Side-chain swaps in a minibinder against FucU

The target is the bacterial fucose operon protein FucU.

Target sequence: MLIGISSLLTPDVLYALAAMGHGDRVAIVDANFPAERIARRLNRLPAIPVPPVLDAILKLLPLDGFVDDPAVSMQQVGDPDAVPEAVADIDATLRAHGHAASRRIERYAFYEETAHCFAVIQTGEGRPYGNVILAKGVIFADHPG

Starting binder sequence: SEEEERKAQARNQLKHAESVAEMLKQEIIQDFIAKGGTKEELEEAKAKIKRLQSNARKHIARLKKIIN

A model of the two together, with the target as the first chain:
């Protein structure tokens, strides 16, 4: 455990977040997501739902301010205009940190984007569509935090 | 406090925002040049720069709100 850092973030998760460069992406996904098959680097947090994991990460990880969609989530299959309950909670968490709502993309497009992520964090989220990809922003040394 | 830390981060990002946007613009230009640039690729590069500059303005505005 570290002072000022959520105990939800394991050493392996903290390593992944720190090792990411500007524009690298991390996916935070539900318990049923095919993470083992897709991920380049997989970290598991099996007891914890997505919103508290996302909240803990956003305290440390700036989002890329120079792209259209630094946060991407998943559309409901068969109804792309619907906002799944888990996605609504993801968007509420993003807004609490001063970010715009995520852009929802089609399920298989989401899988393809996840395959290009630096890391995947699989949570214990039981609700469907509880998946979000974040693009890391720039951190400047003259604000060491 | 978390709020003071967020404002300090926002000030630091605001201090550098224009230079980062300019660096990203130059990367788009250099990528276009390296590809040997067709008319289609020129229009794509112009569109990327326009989106970058729009996003930079929005980013700066958001940072100013956090600070104030």
């Amino acid at each position: 455990m570290l002072i000022g850092i959520s105990s939800l973030l394991t050493p392996d998760v903290l390593y992944a977040l720190a090792a990411m460069g500007h524009g690298d992406r991390v996916a935070i996904v539900d318990a049923n997501f095919p993470a083992e098959r897709i991920a380049r680097r997989l970290n598991r947090l099996p007891a914890i739902p997505v919103p508290p994991v996302l909240d803990a990460i956003l305290k440390l990880l700036p989002l890329d301010g120079f792209v259209d969609d630094p946060a991407v989530s998943m559309q409901q299959v068969g109804d792309p205009d619907a906002v799944p309950e888990a996605v609504a909670d993801i968007d509420a968490t993003l807004r609490a940190h001063g970010h715009a709502a995520s852009r929802r993309i089609e399920r298989y497009a989401f899988y393809e984007e996840t395959a290009h992520c630096f890391a995947v964090i699989q949570t214990g989220e039981g609700r469907p569509y509880g998946n979000v990809i974040l693009a890391k922003g720039v951190i400047f040394a003259d604000h060491p935090g | 406090s978390e709020e003071e830390e967020r404002k300090a981060q926002a000030r630091n990002q605001l201090k550098h925002a224009e230079s980062v946007a300019e660096m990203l613009k130059q990367e788009i230009i250099q990528d276009f040049i390296a590809k040997g640039g067709t008319k289609e690729e020129l229009e794509e590069a112009k569109a990327k720069i326009k989106r970058l500059q729009s996003n930079a303005r929005k980013h700066i505005a958001r940072l100013k709100k956090i600070i104030n």

Nothing here is measured in a lab: every structure and every outcome is a computer prediction.

The first variant puts glycine in place of the binder's Asn55, a second-helix residue that rests against the target's Phe66, Val67 and Asp68 and hydrogen-bonds to Asp68. When this swap is introduced, predicted binding holds steady. Glycine only grazes target Gly65 and Phe66, and binder Ala21 and Leu52 lose touch with Phe66. Meanwhile, binder Ala8 and Asn12 reach target Pro144, and Asn12 hydrogen-bonds to the backbone of target Asp142, which may offset the losses. The starting design remains the running best.

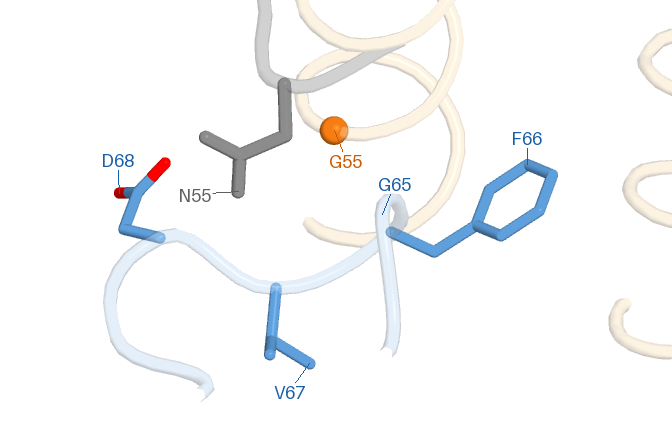
Glycine in place of Asn55 near target Gly65, Phe66, Val67 and Asp68, with the old side chain gray, the new residue orange and target residues blue. In every panel, a dashed line is a polar contact in that particular model; the text goes by what most predictions agree on, which may be fewer bonds.

Next comes aspartate in place of Glu5, a first-helix residue with no consistent target contact. With this swap, the modelled complex stays about as stable as before. Aspartate finds no partner either, so shortening the side chain probably matters little. Glu5 stays.

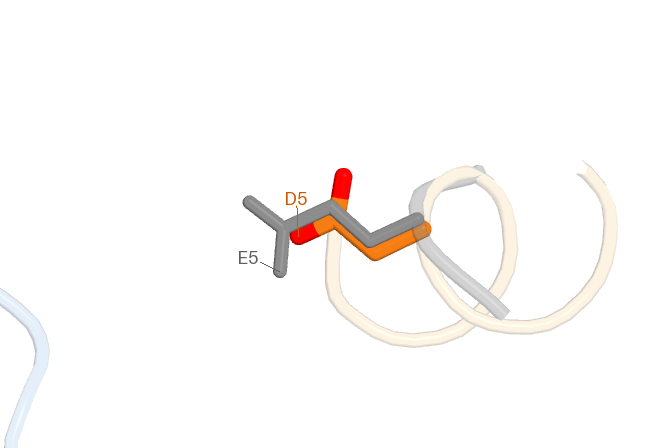
Aspartate in place of Glu5, with no target residue near enough to draw.

Glutamate in place of His59 changes a second-helix ring that lies against target Gly65 and Phe66. Here the predicted verdict is strongly unfavorable, and the binder can no longer be placed reliably. Trading a ring for a negative charge likely suits this uncharged patch poorly.

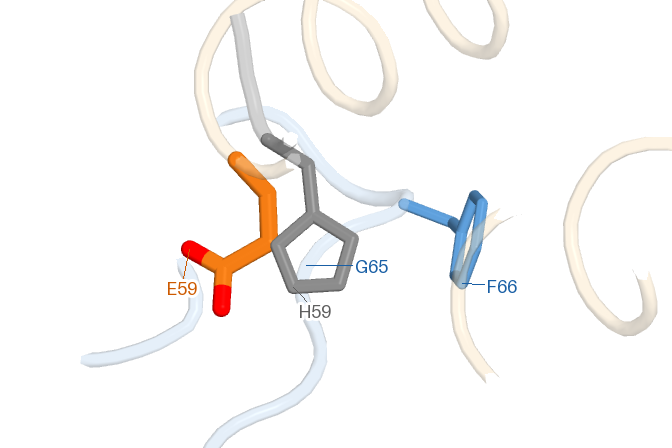
Glutamate in place of His59, overlaid on the earlier pose beside target Gly65 and Phe66.

The next variant combines glutamate in place of Ala17, which skims target Phe66 from the first helix, with aspartate in place of Asn55, the partner of target Asp68. Computed against the running best, the pair is strongly negative for binding. No dependable bound arrangement emerges. Aspartate could repel Asp68 and glutamate could crowd Phe66, but their effects cannot be separated.

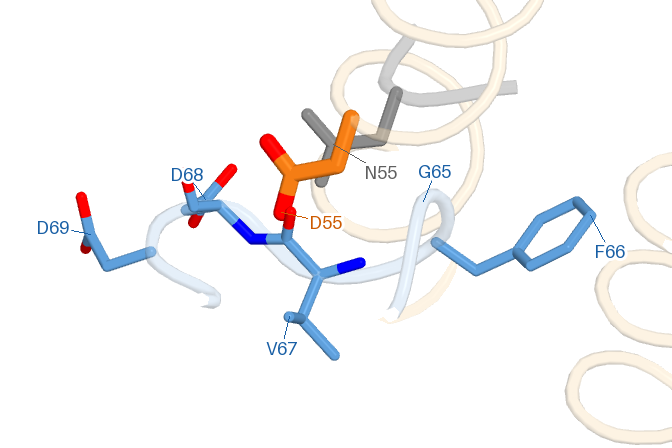
Aspartate in place of Asn55, overlaid on the earlier pose near target Phe66, Val67 and Asp68.

Another pair puts leucine in place of both Asn12, which touches target His143, and Asn55, beside target Phe66 through Asp68. Introducing them lowers predicted affinity and leaves the binding geometry uncertain. Both swaps remove hydrogen-bonding groups near polar target residues, and either could be responsible.

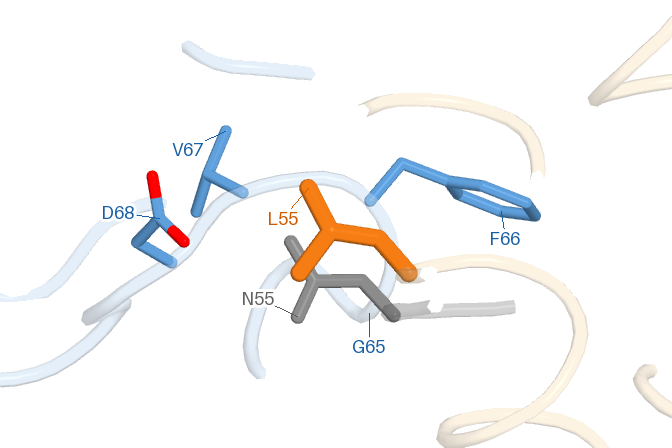
Leucine in place of Asn55, with target Gly65, Phe66, Val67 and Asp68.

Threonine in place of Asn55 alters that same contact with target Phe66 through Asp68, with no accompanying swap. When it enters the running best, predicted binding declines sharply, with no clear placement on the target. Since glycine is tolerated, losing asparagine's hydrogen bond is an incomplete explanation. Threonine branches close to the backbone and may simply fit badly.

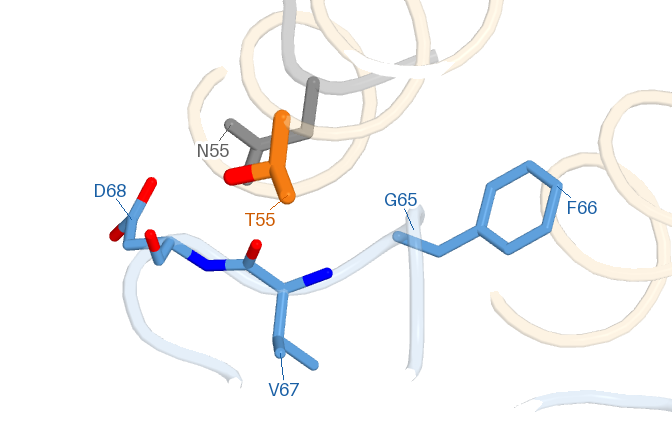
Threonine in place of Asn55, overlaid on the earlier pose by target Gly65 through Asp68.

Histidine in place of Lys15, which forms a salt bridge with target Asp142, comes together with leucine in place of His59, the ring on target Gly65 and Phe66. Owing to these swaps, the modelled complex weakens, and its geometry becomes unreliable. The cost could lie in the lost positive charge, the lost ring or both.

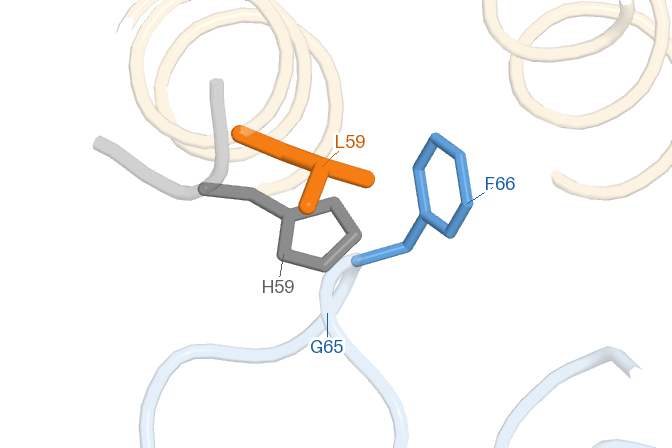
Leucine in place of His59, beside target Gly65 and Phe66.

Proline in place of Arg62 changes a second-helix residue that only brushes target Gly65 and Gly98. The computed verdict is strongly unfavorable, and no convincing complex forms. Proline lacks the backbone hydrogen a helix needs, so a distorted helix is a likelier cause than the loss of those faint contacts.

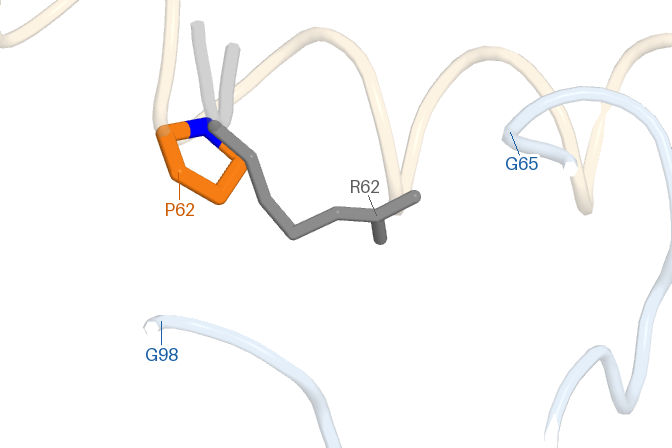
Proline in place of Arg62, overlaid on the earlier pose near target Gly65 and Gly98.

Lysine in place of Ala17 revisits the small residue at the edge of target Phe66. Compared with the running best, the prediction is heavily negative for binding, with no settled position for the binder. Alanine's light contact may reflect a tight space that cannot take a long, charged side chain.

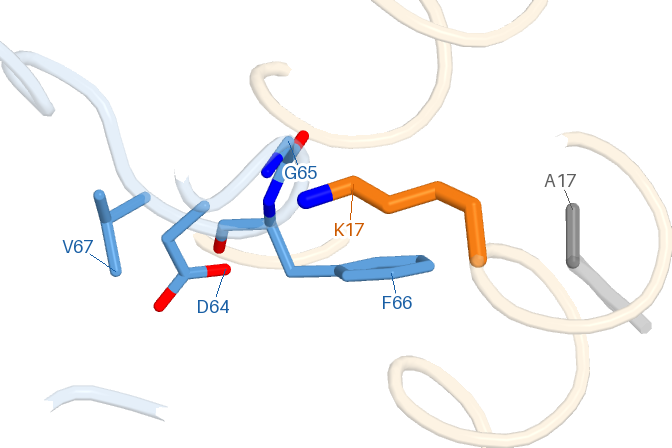
Lysine in place of Ala17, overlaid on the earlier pose by target Asp64, Gly65, Phe66 and Val67.

The following variant has tryptophan in place of Ala21, which sits against target Phe66, and isoleucine in place of Arg62, at the fringe of target Gly65 and Gly98. Introducing both reduces expected affinity, and the docking becomes doubtful. Tryptophan may be too bulky beside Phe66, though isoleucine could contribute too.

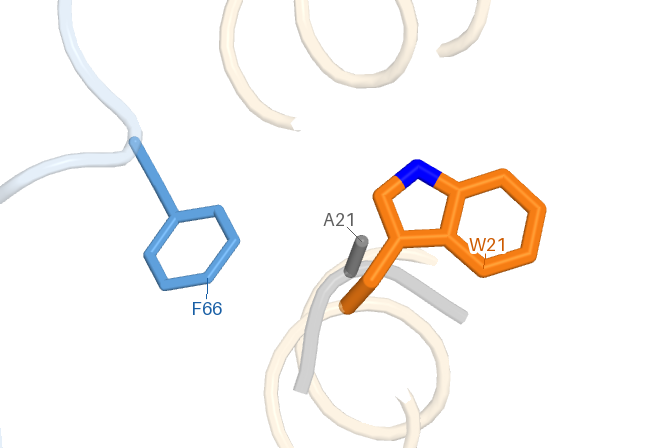
Tryptophan in place of Ala21, next to target Phe66.

Arginine in place of Glu2 reverses a charge near the binder's N-terminus, where glutamate makes glancing contact with target Lys59. When this swap is made, predicted binding is essentially unchanged. Arginine has no lasting target contact, suggesting that the original one is worth little. The swap is not carried forward.

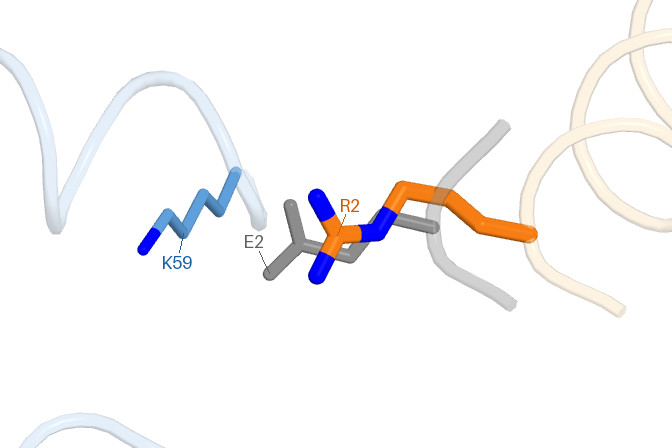
Arginine in place of Glu2, near target Lys59.

Tyrosine in place of Asn55 puts a large ring where the amide meets target Phe66, Val67 and Asp68. Owing to this swap, the modelled complex weakens greatly and loses its defined arrangement. With glycine tolerated and threonine costly, limited room again seems a reasonable explanation.

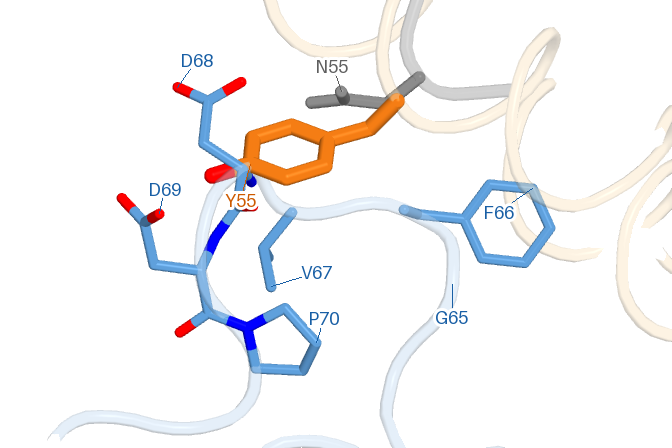
Tyrosine in place of Asn55, overlaid on the earlier pose along target Gly65 through Pro70.

Methionine in place of Leu52 changes another second-helix neighbor of target Phe66. The predicted verdict is neutral. Methionine leans on the same ring, so either hydrophobic side chain appears able to do the job. The running best is still the starting design.

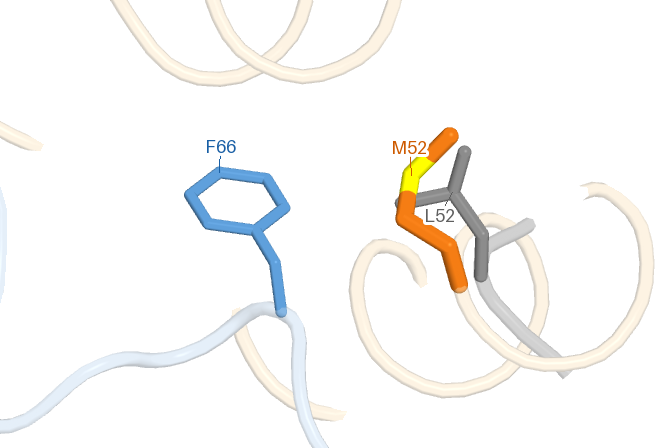
Methionine in place of Leu52, beside target Phe66.

Tyrosine in place of His59 returns to the ring lying over target Gly65 and Phe66. Computed against the running best, the outcome is positive for binding, and this variant takes over. Tyrosine keeps both contacts. Elsewhere, binder Ala8 and Asn12 meet target Pro144, and Asn12 hydrogen-bonds to the backbone of target Asp142. Glycine leaves the target's backbone exposed, and a broader aromatic face may cover it better and help seat the binder. That would also fit the setbacks with glutamate and with the leucine-containing pair, both of which lack a ring here.

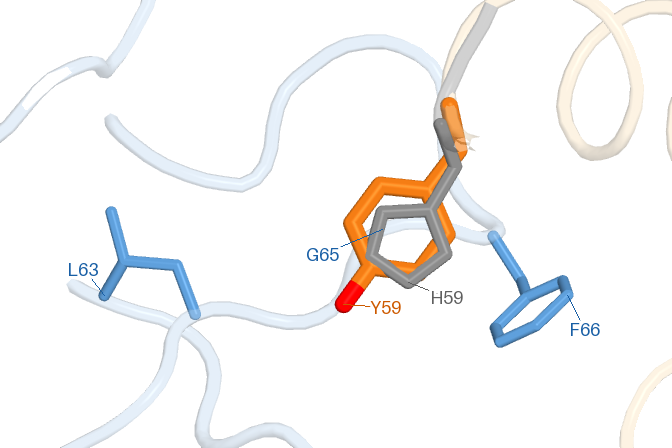
Tyrosine in place of His59, with target Leu63, Gly65 and Phe66.

On top of Tyr59 come arginine in place of Glu5, which has no regular target partner, and methionine in place of Val20, which contacts target Phe66 and Phe140. Introducing them raises predicted affinity, and both join the running best. Methionine keeps the two phenylalanines and adds target Val138, while arginine only skims target Lys59. Binder Arg62 also settles against target His99, and binder Ile66 against target Gly98. A longer, flexible side chain filling out the hydrophobic patch is a plausible reason, but neither swap is tested alone.

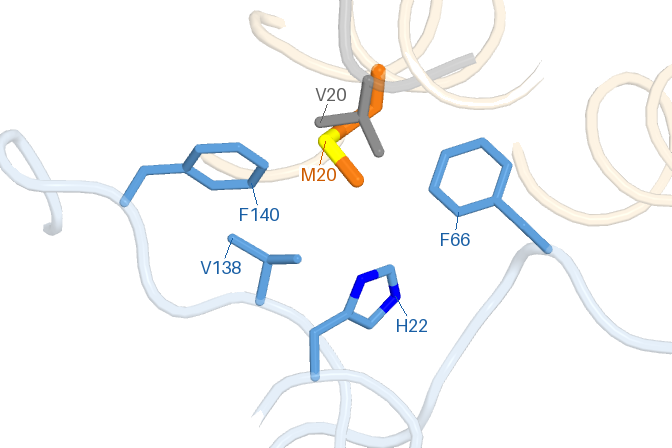
Methionine in place of Val20, among target His22, Phe66, Val138 and Phe140.

Leucine in place of Ala17 puts a hydrophobic side chain where alanine just reaches target Phe66. When it is added to the running best, predicted binding falls steeply, and no trustworthy placement remains. Uncharged leucine fares as poorly as lysine and the glutamate-containing pair, which points to size as the shared problem.

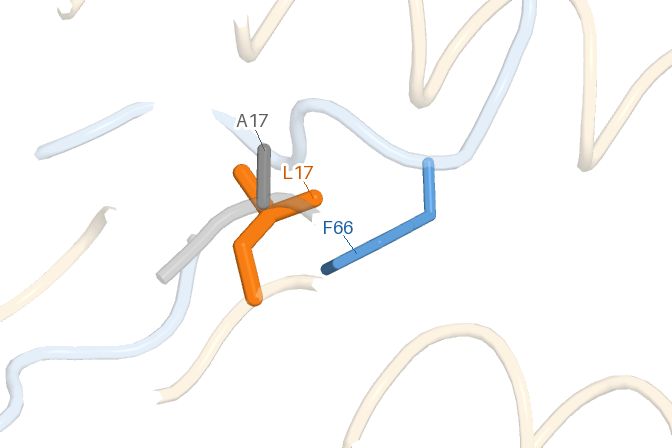
Leucine in place of Ala17, next to target Phe66.

Leucine in place of Arg6 changes a first-helix residue that lies against target His97. Owing to this swap, the modelled complex strengthens, and the variant becomes the running best. Leucine touches the same histidine, so the contacts alone do not explain the gain. A compact nonpolar side chain may rest on that ring at less cost than a flexible, charged one.

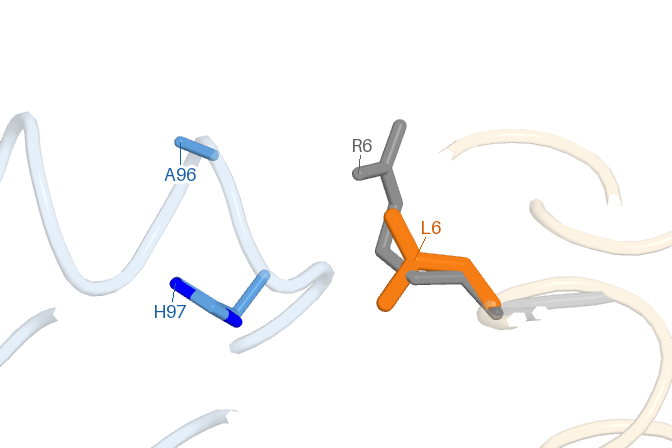
Leucine in place of Arg6, near target Ala96 and His97.

Tyrosine in place of Asn55 is then tried in this updated binder, where asparagine still touches target Phe66 and Val67 and hydrogen-bonds to Asp68. The predicted verdict is again strongly unfavorable, with the bound geometry unresolved. Gains elsewhere apparently make no room for the ring, and Asn55 stays.

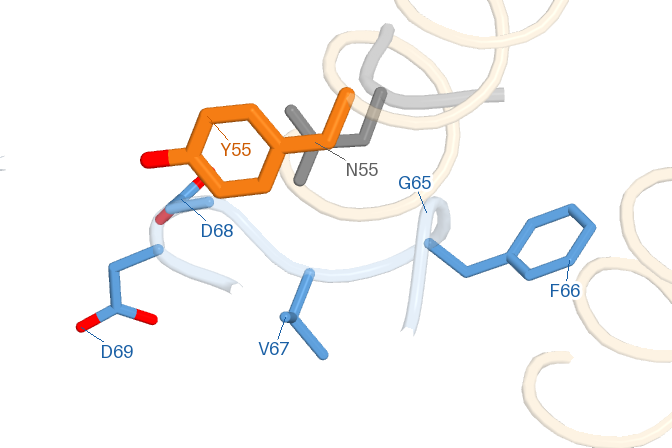
Tyrosine in place of Asn55, overlaid on the running best's pose along target Gly65 through Asp69.

The best design overall carries Arg5, Leu6, Met20 and Tyr59. It is predicted to bind far better than the start, with a confidently modelled interface.

Final binder sequence: SEEERLKAQARNQLKHAESMAEMLKQEIIQDFIAKGGTKEELEEAKAKIKRLQSNARKYIARLKKIIN

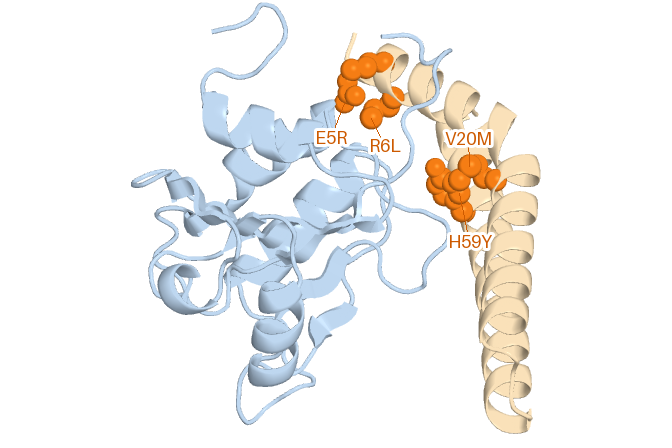
The whole final complex, with the target pale blue, the binder pale orange and side chains that differ from the start as orange spheres.

Against this target, the predictions favor a close hydrophobic fit around its Phe66, supplied by binder Met20, Ala21 and Leu24 on one helix and Leu52, Ala56 and Tyr59 on the other. Binder position 59 prefers a ring, with tyrosine the best tried, and position 52 accepts leucine or methionine. Methionine at 20 extends the patch across target Val138 and Phe140, although its benefit is seen only together with Arg5.

Polar contacts flank that core. Binder Asn12, Lys15 and His16 converge on target Asp142, which suggests keeping hydrogen-bond donors and a positive charge there. Binder Gln13 hydrogen-bonds to the backbone of target Val138, Arg62 to the backbone of target Gly98, and Asn55 to target Asp68. Against target His97, leucine is favored over arginine at binder position 6.

The predictions also favor keeping alanine at binder position 17 and asparagine at 55, where glycine is the only tolerated alternative tried. They argue against larger residues at 17, branched or bulky ones at 55, glutamate at 59, proline within the second helix and, more tentatively, a large ring at 21.